Charge and packing in a minibinder for an SMI1/KNR4 family protein

A tryptophan lies on a strand of the target, an SMI1/KNR4 family protein, near loops rich in aspartate and glutamate. The starting binder presented two arginine-rich helices to this surface. All structures and binding outcomes described here were computed rather than measured.

Target: MGLQVIKKKMSEFNLDIRLDKNINSHQVLKKFEDENSFDISDDYKEFLNLYGECWIEEDNVFFPVLEDNPLADNGNLRLGYFYGLNNNDANIIKLKEDLSEQMPDWIIPIADGDGGDQICLGVKGEAAGKVYFWDHELTNGVKDTFLVANSFSDFIQSLFIEETADEDDEDDGILSIELDDDLLNS

Starting binder: SEEREAEIRRLERRLRYLFRQMRRVRRMIRRLRRAGESGSPKAERLKRIYFWYSEQARKVIRQLRRLQ

Predicted complex (target, then binder):
Amino acid sequence: MGLQVIKKKMSEFNLDIRLDKNINSHQVLKKFEDENSFDISDDYKEFLNLYGECWIEEDNVFFPVLEDNPLADNGNLRLGYFYGLNNNDANIIKLKEDLSEQMPDWIIPIADGDGGDQICLGVKGEAAGKVYFWDHELTNGVKDTFLVANSFSDFIQSLFIEETADEDDEDDGILSIELDDDLLNS
Amino acid sequence: SEEREAEIRRLERRLRYLFRQMRRVRRMIRRLRRAGESGSPKAERLKRIYFWYSEQARKVIRQLRRLQ
């Protein structure tokens, strides 16, 4: 049920998939679960098996959140790059290890958000299988996790491309970065 | 080679994505400024996000220069 919904939704997008077929995702994830007492939902495991590390090439992809949070814009957040199990810096297990001092132990990172924030999967207790936004700058005892969706399948189904009214946002051919000094000094 | 050209195209798409996010975040910051909230925690957070994207874009530009 959930896998068919995921497949149907993902077929709407142009995907840059980097799936190393020599990696047994089920075996790797089972070890990760056993070592940490995580409960990784089956729909996400199947997503990793089929898509792995991937990018939605339309690149203006958003999702609604069930819990409002400081960075949501009209109840929506931006989807970045989906992490995977390849041996690189976008590896879920490596990222969880690197973030372990800051990130709650009951979530794992599944995609990037803005500025180092993470889109995460719940993996313990009542959180298992739900999708969360983790605000990495609120890790000082303030609420730093916000419910996005009640399942990974629901999260994927909720993805949409924003038909932007900002026609002047195209910036093709500029390879240099301009800093807006009044943003810095105001 | 075909592999190098595919990597260049991937990095170019990555770069367009990063610039788009920088423009989006800049608009959010400008909206807060017009609302009198330029010193707010949210405005300061968005400025840090803007710089985070700019640093990623500089990385991609360097990678593209090495491949071209």

Each variant was compared with its parent, the best design up to that point. Mutations always refer to the binder.

R24H/I49L changed Arg24, on the first helix, which formed a salt bridge with target Asp114, and Ile49, on the second, which packed against Asp114, Gly115 and Leu71. The pair was predicted to make binding far worse, and no reliable complex emerged. Histidine, shorter and mostly neutral, probably could not maintain the bridge.

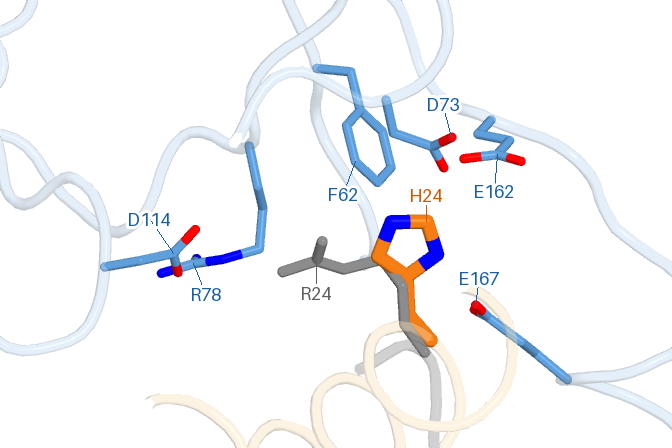
R24H near target Phe62, Arg78 and Asp114, with the old side chain gray, the new one orange and target residues blue. Each close-up shows one of several predicted models, with close polar atoms joined by dashes; a bond that most other predictions lack is treated as absent in the text.

R10F/R14M replaced two first-helix arginines: Arg10 lay near the like-charged target Arg18, and Arg14 had no steady partner. Predicted affinity fell sharply. With no dependable pose, the contacts offered no explanation.

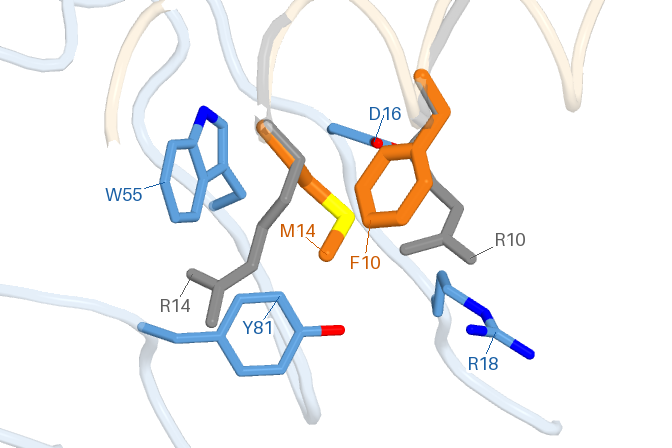
R10F/R14M overlaid on the parent's pose, near target Arg18, Trp55 and Tyr81.

R45Y/F51I/R58A altered the second helix. Arg45 bridged target Asp117, Asp135 and Glu137, while Phe51 packed on Leu184 and Arg58 on Ile177. The prediction was weaker binding. Ile51 kept its contact and Ala58 only grazed Ile177. Tyr45 hydrogen-bonded to Asp117, but a neutral ring was probably a poor substitute for a cation among clustered carboxylates.

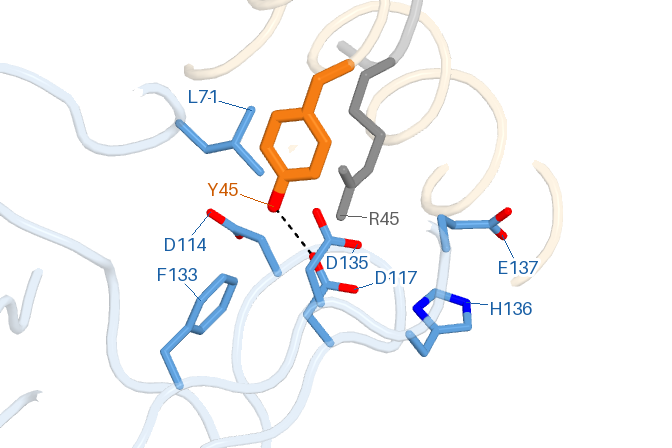
R45Y beside target Leu71, Asp117, Asp135 and Glu137.

R24K/I61G changed the arginine bridging target Asp114 and an isoleucine that grazed target Ile177. The modelled complex weakened greatly, leaving no trustworthy pose. Lysine preserves charge but lacks arginine's branched hydrogen-bonding tip, and glycine destabilizes helices, so either could have been responsible.

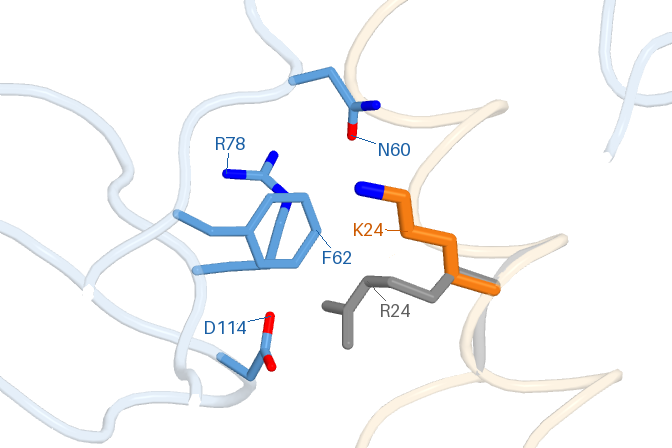
R24K overlaid on the parent's pose, near target Phe62, Arg78 and Asp114.

R13T/R20E replaced Arg13, which had no steady contact, and Arg20, which bridged target Asp59. The variant was predicted to be a poorer binder than its parent. Glu20 now faced Asp59 and the binder shifted, suggesting that attraction had become repulsion.

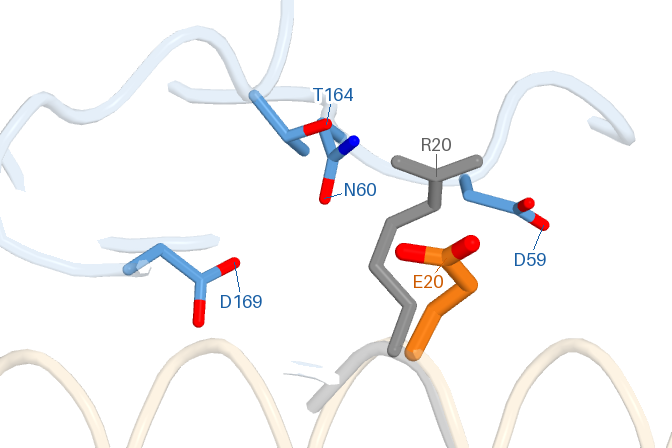
R20E near target Asp59, Asn60 and Asp169.

L15A/Y50W concerned Leu15, with no steady target contact, and Tyr50, which brushed target Asp180. These mutations were expected to worsen binding. Trp50 merely brushed Glu178, and the pose moved, separating binder Ile49 from target Gly115. The contacts did not reveal why.

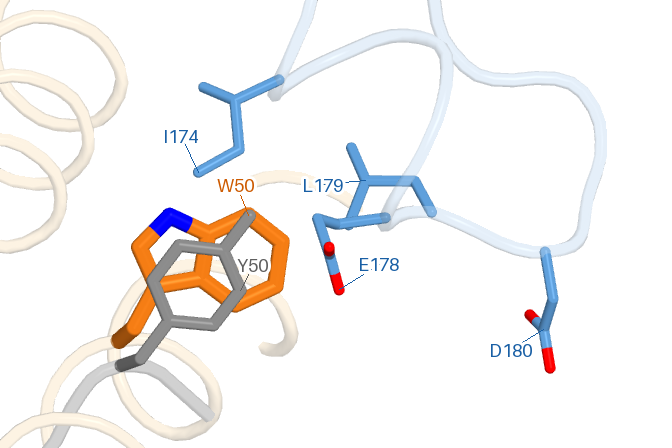
Y50W near target Glu178, Leu179 and Asp180.

R48H/Y50R exchanged Arg48, which packed against and bridged target Glu137, along with the lightly engaged Tyr50. Computed affinity decreased steeply, and no convincing pose remained. Losing the bridge was a plausible cause, for which a positive charge two positions away evidently did not compensate.

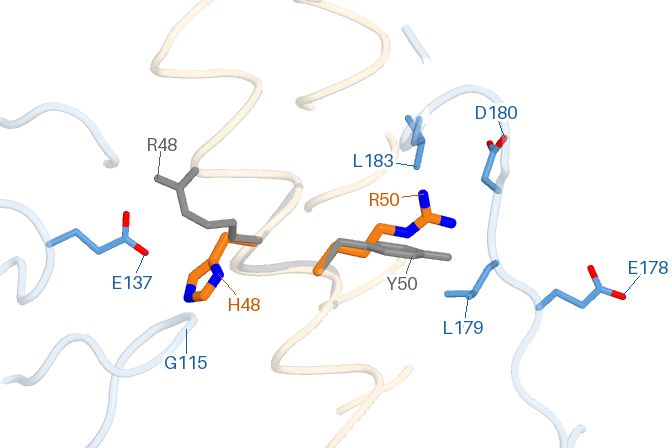
R48H/Y50R overlaid on the parent's pose, near target Glu137, Leu179 and Asp180.

R24M/M28I replaced Arg24, which packed on target Phe62 and Arg78 besides bridging Asp114, and Met28, which grazed Leu71. The forecast was much weaker binding, without a reliable pose. Methionine can imitate arginine's greasy stem but not its charged tip, which may have mattered here.

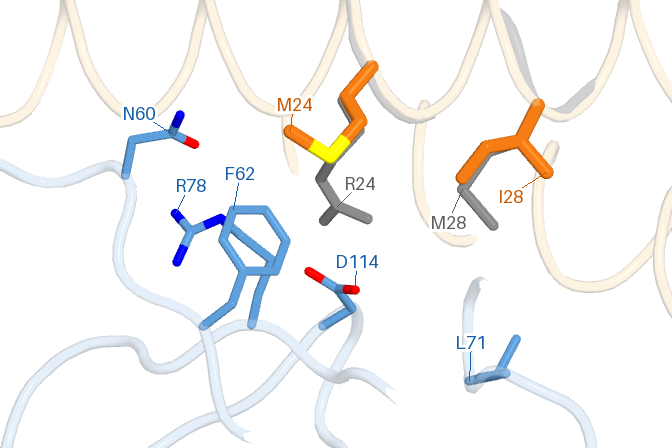
R24M/M28I overlaid on the parent's pose, near target Leu71, Arg78 and Asp114.

Q21V/R48I removed Gln21, hydrogen-bonded to target Arg78, and Arg48, paired with target Glu137. The complex was predicted to weaken severely and could not be placed with confidence. Neither new side chain can make polar contacts, and both branch close to the backbone, which suits helices less well.

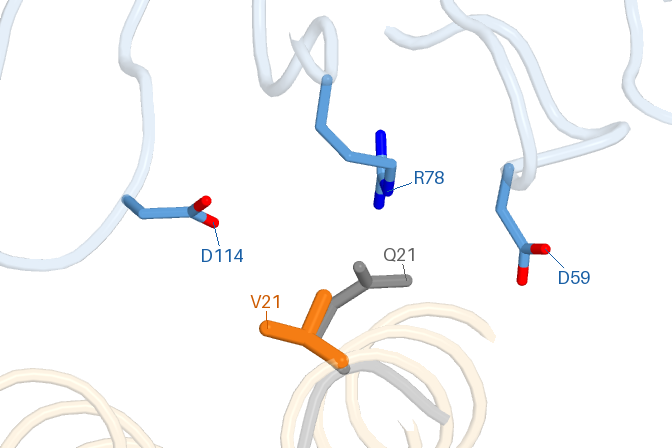
Q21V overlaid on the parent's pose, near target Asp59, Arg78 and Asp114.

R20Q/R48Y substituted the arginines bridging target Asp59 and Glu137. Against the parent, this was modelled as a far poorer binder, with no credible pose. Polar but neutral groups apparently could not stand in for both charges.

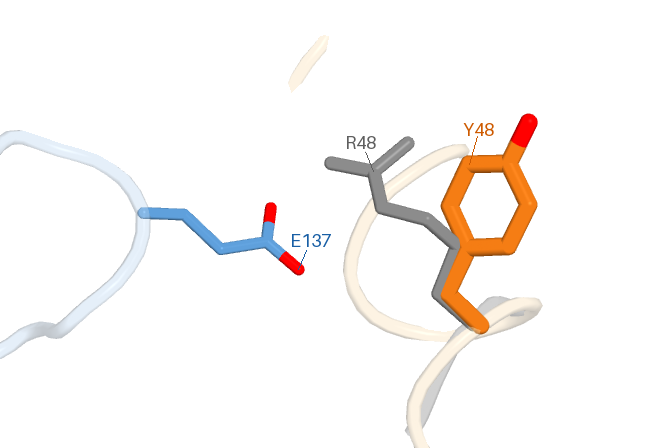
R48Y overlaid on the parent's pose, beside target Glu137.

R10F/R20K changed Arg10, close to target Arg18, and Arg20, the partner of target Asp59. The pair was predicted to improve binding, and this variant became the parent. Lys20 retained the bridge, while Phe10 packed on target Arg18, Trp55 and Tyr81, plausibly trading repulsion for aromatic contact. Because R10F had also appeared in R10F/R14M, the difference between those variants lay at positions 14 and 20.

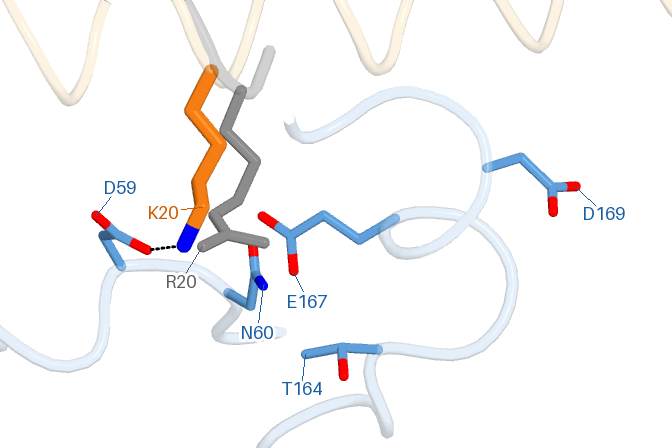
R20K near target Asp59, Asn60 and Glu167.

F10Y/R45H altered Phe10, on the target's Trp55 patch, and Arg45, in its acidic cluster. Predicted affinity dropped greatly. Tyr10 only skimmed target Arg18 and Tyr81, and His45 hydrogen-bonded to Asp117 without forming salt bridges. Both losses probably contributed.

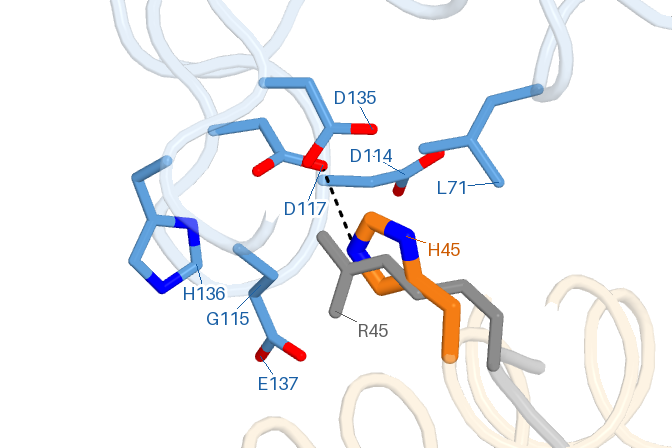
R45H among target Leu71, Asp117, Asp135 and Glu137.

R24Y/Y50R replaced the arginine bridging target Asp114 and Tyr50, which in this parent packed on target Leu179. The computed outcome was far worse binding. Tyr24 lay against target Asn60, Phe62 and Arg78, Arg50 found no steady partner, and the binder shifted. Aromatic packing apparently did not make up for the lost contacts.

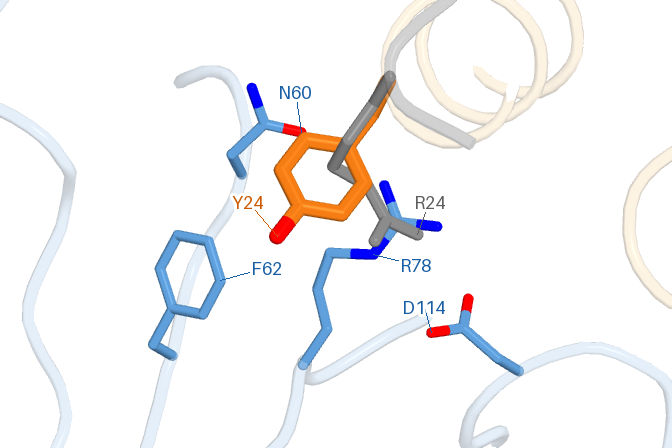
R24Y near target Asn60, Phe62, Arg78 and Asp114.

F10R/I49K changed Phe10, packed on target Arg18, Trp55 and Tyr81, and Ile49, packed on Asp114 and Gly115. The modelled complex strengthened, and both mutations were carried forward. The restored Arg10 now bridged target Glu53 and Asp89. Lys49 kept the isoleucine's packing and added a bridge to Asp114, suggesting that a long stem with a charged tip suited this loop.

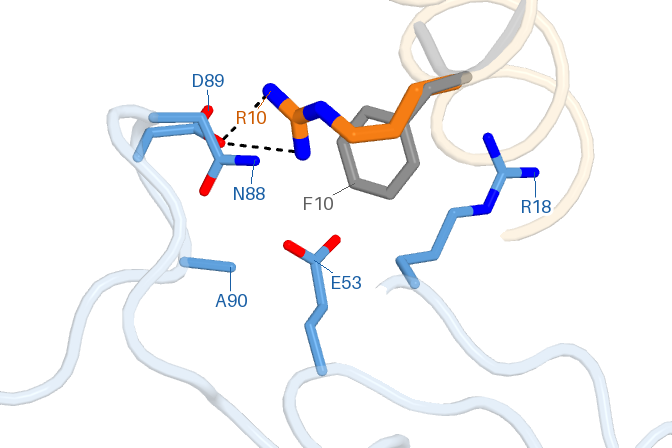
F10R, with the old binder overlaid on the new pose, near target Arg18, Glu53 and Asp89.

R24Q/W52Y/Y53W surrounded that same target loop: Arg24 bridged Asp114, Trp52 lay on Gly115 and Gly116, and Tyr53 hydrogen-bonded to Asp114 and the Gly115 backbone. The variant was expected to be a poorer binder. Both new rings still packed on the loop, but Gln24 contacted target Asp59, Asn60 and Arg78 without engaging Asp114. The pose shifted and Arg10 lost its bridges, so the cost may have been spread across the interface.

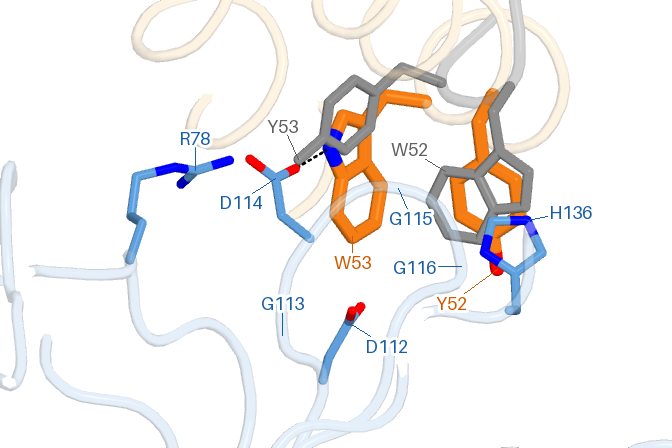
W52Y/Y53W beside target Asp112, Asp114, Gly115 and Gly116.

R13T/Y17F/K49F replaced Arg13, bridging target Asp16 and Glu57; Tyr17, packed on Trp55 and hydrogen-bonded to Asp112; and Lys49, bridging Asp114. Together they were predicted to make binding much worse. All three new residues packed against the target, but those polar contacts vanished. New bridges elsewhere apparently did not repay the loss.

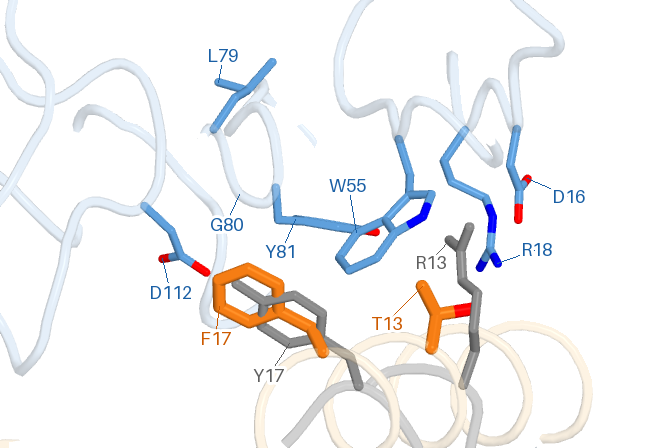
R13T/Y17F near target Asp16, Trp55, Gly80 and Asp112.

R10F/R13Q/Q63R changed Arg10, paired with target Glu53 and Asp89; Arg13, paired with Asp16 and Glu57; and Gln63, which grazed Asp89. Computed affinity increased, making this the new parent. Phe10 packed on target Glu53, Trp55 and the Asn88–Ala90 loop, and Gln13 on Arg18 and Trp55. Arg63 took over the bridge to Asp89, which may have allowed aromatic packing and charge pairing to coexist.

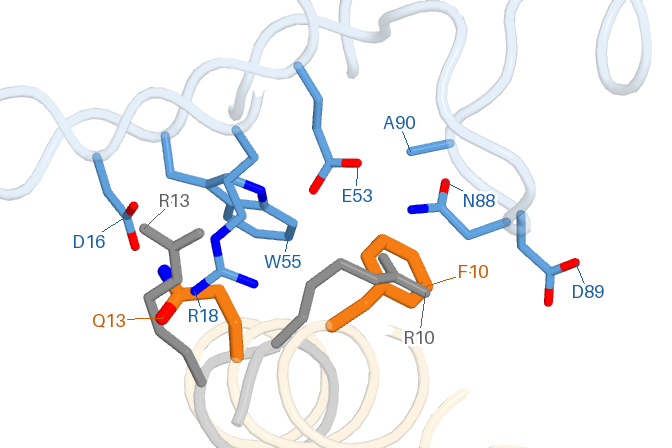
R10F/R13Q near target Arg18, Glu53, Trp55 and Asp89.

Y17K/A57D/R63L altered Tyr17, which lay on target Trp55, Gly80 and Tyr81 and hydrogen-bonded to Asp112; Ala57, which brushed Ile177; and Arg63, which bridged Asp89. The prediction was poorer binding. Lys17 reached instead to target Asp59, Asp57 and Leu63 of the binder had no steady partners, and the pose shifted, drawing Phe10 off target Asn88 and Asp89. A new salt bridge seemingly could not offset these losses.

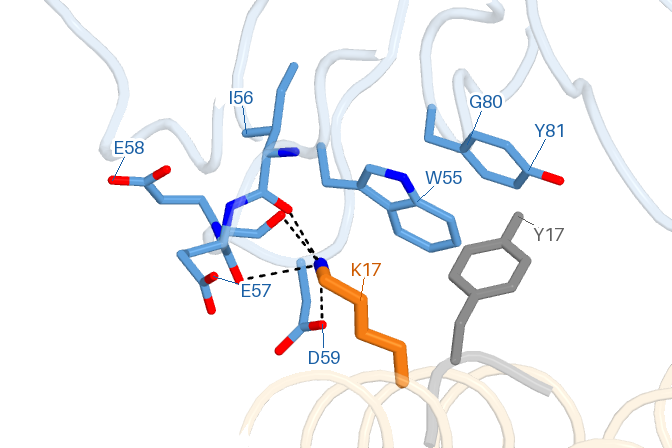
Y17K near target Trp55, Glu57, Asp59 and Tyr81.

The best design was therefore the R10F/R13Q/Q63R variant, which differed from the start by R10F/R13Q/R20K/I49K/Q63R. It had a confidently modelled interface and was predicted to bind far better than the starting binder.

Final binder: SEEREAEIRFLEQRLRYLFKQMRRVRRMIRRLRRAGESGSPKAERLKRKYFWYSEQARKVIRRLRRLQ

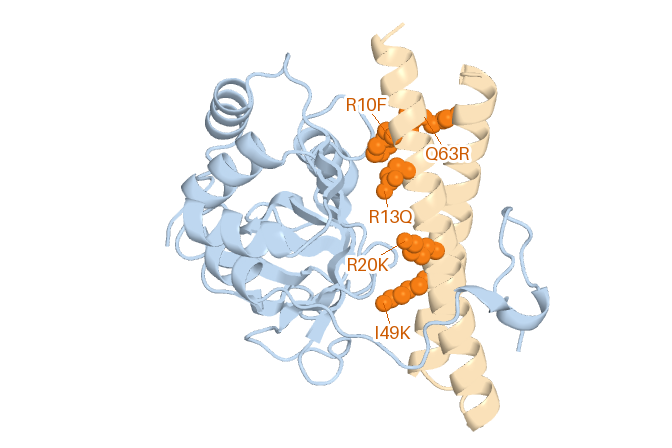
The final complex, with the target pale blue, the binder pale orange and side chains that differ from the start as orange spheres.

The predictions favored positive charges placed against particular target carboxylates: binder Arg24 and Lys49 at Asp114, Arg45 at Asp117, Asp135 and Glu137, Arg48 at Glu137, Lys20 at Asp59, and Arg63 at Asp89. Rings occupied the flatter surfaces, with binder Phe10 and Tyr17 on target Trp55, and Trp52 and Tyr53 on the glycine-containing loop beside Asp114. Position 10 also accommodated arginine. Binder Phe19, Ile29, Tyr50 and Ile61 packed against hydrophobic residues in the target's tail.

The predictions disfavored every variant that replaced Arg24, Arg45, Arg48, Tyr17 or Tyr50, as well as those with glutamate or glutamine at position 20. Since mutations always came in groups, these preferences were inferences, but they pointed toward preserving the central salt bridges and aromatic packing together, and avoiding an acid opposite target Asp59.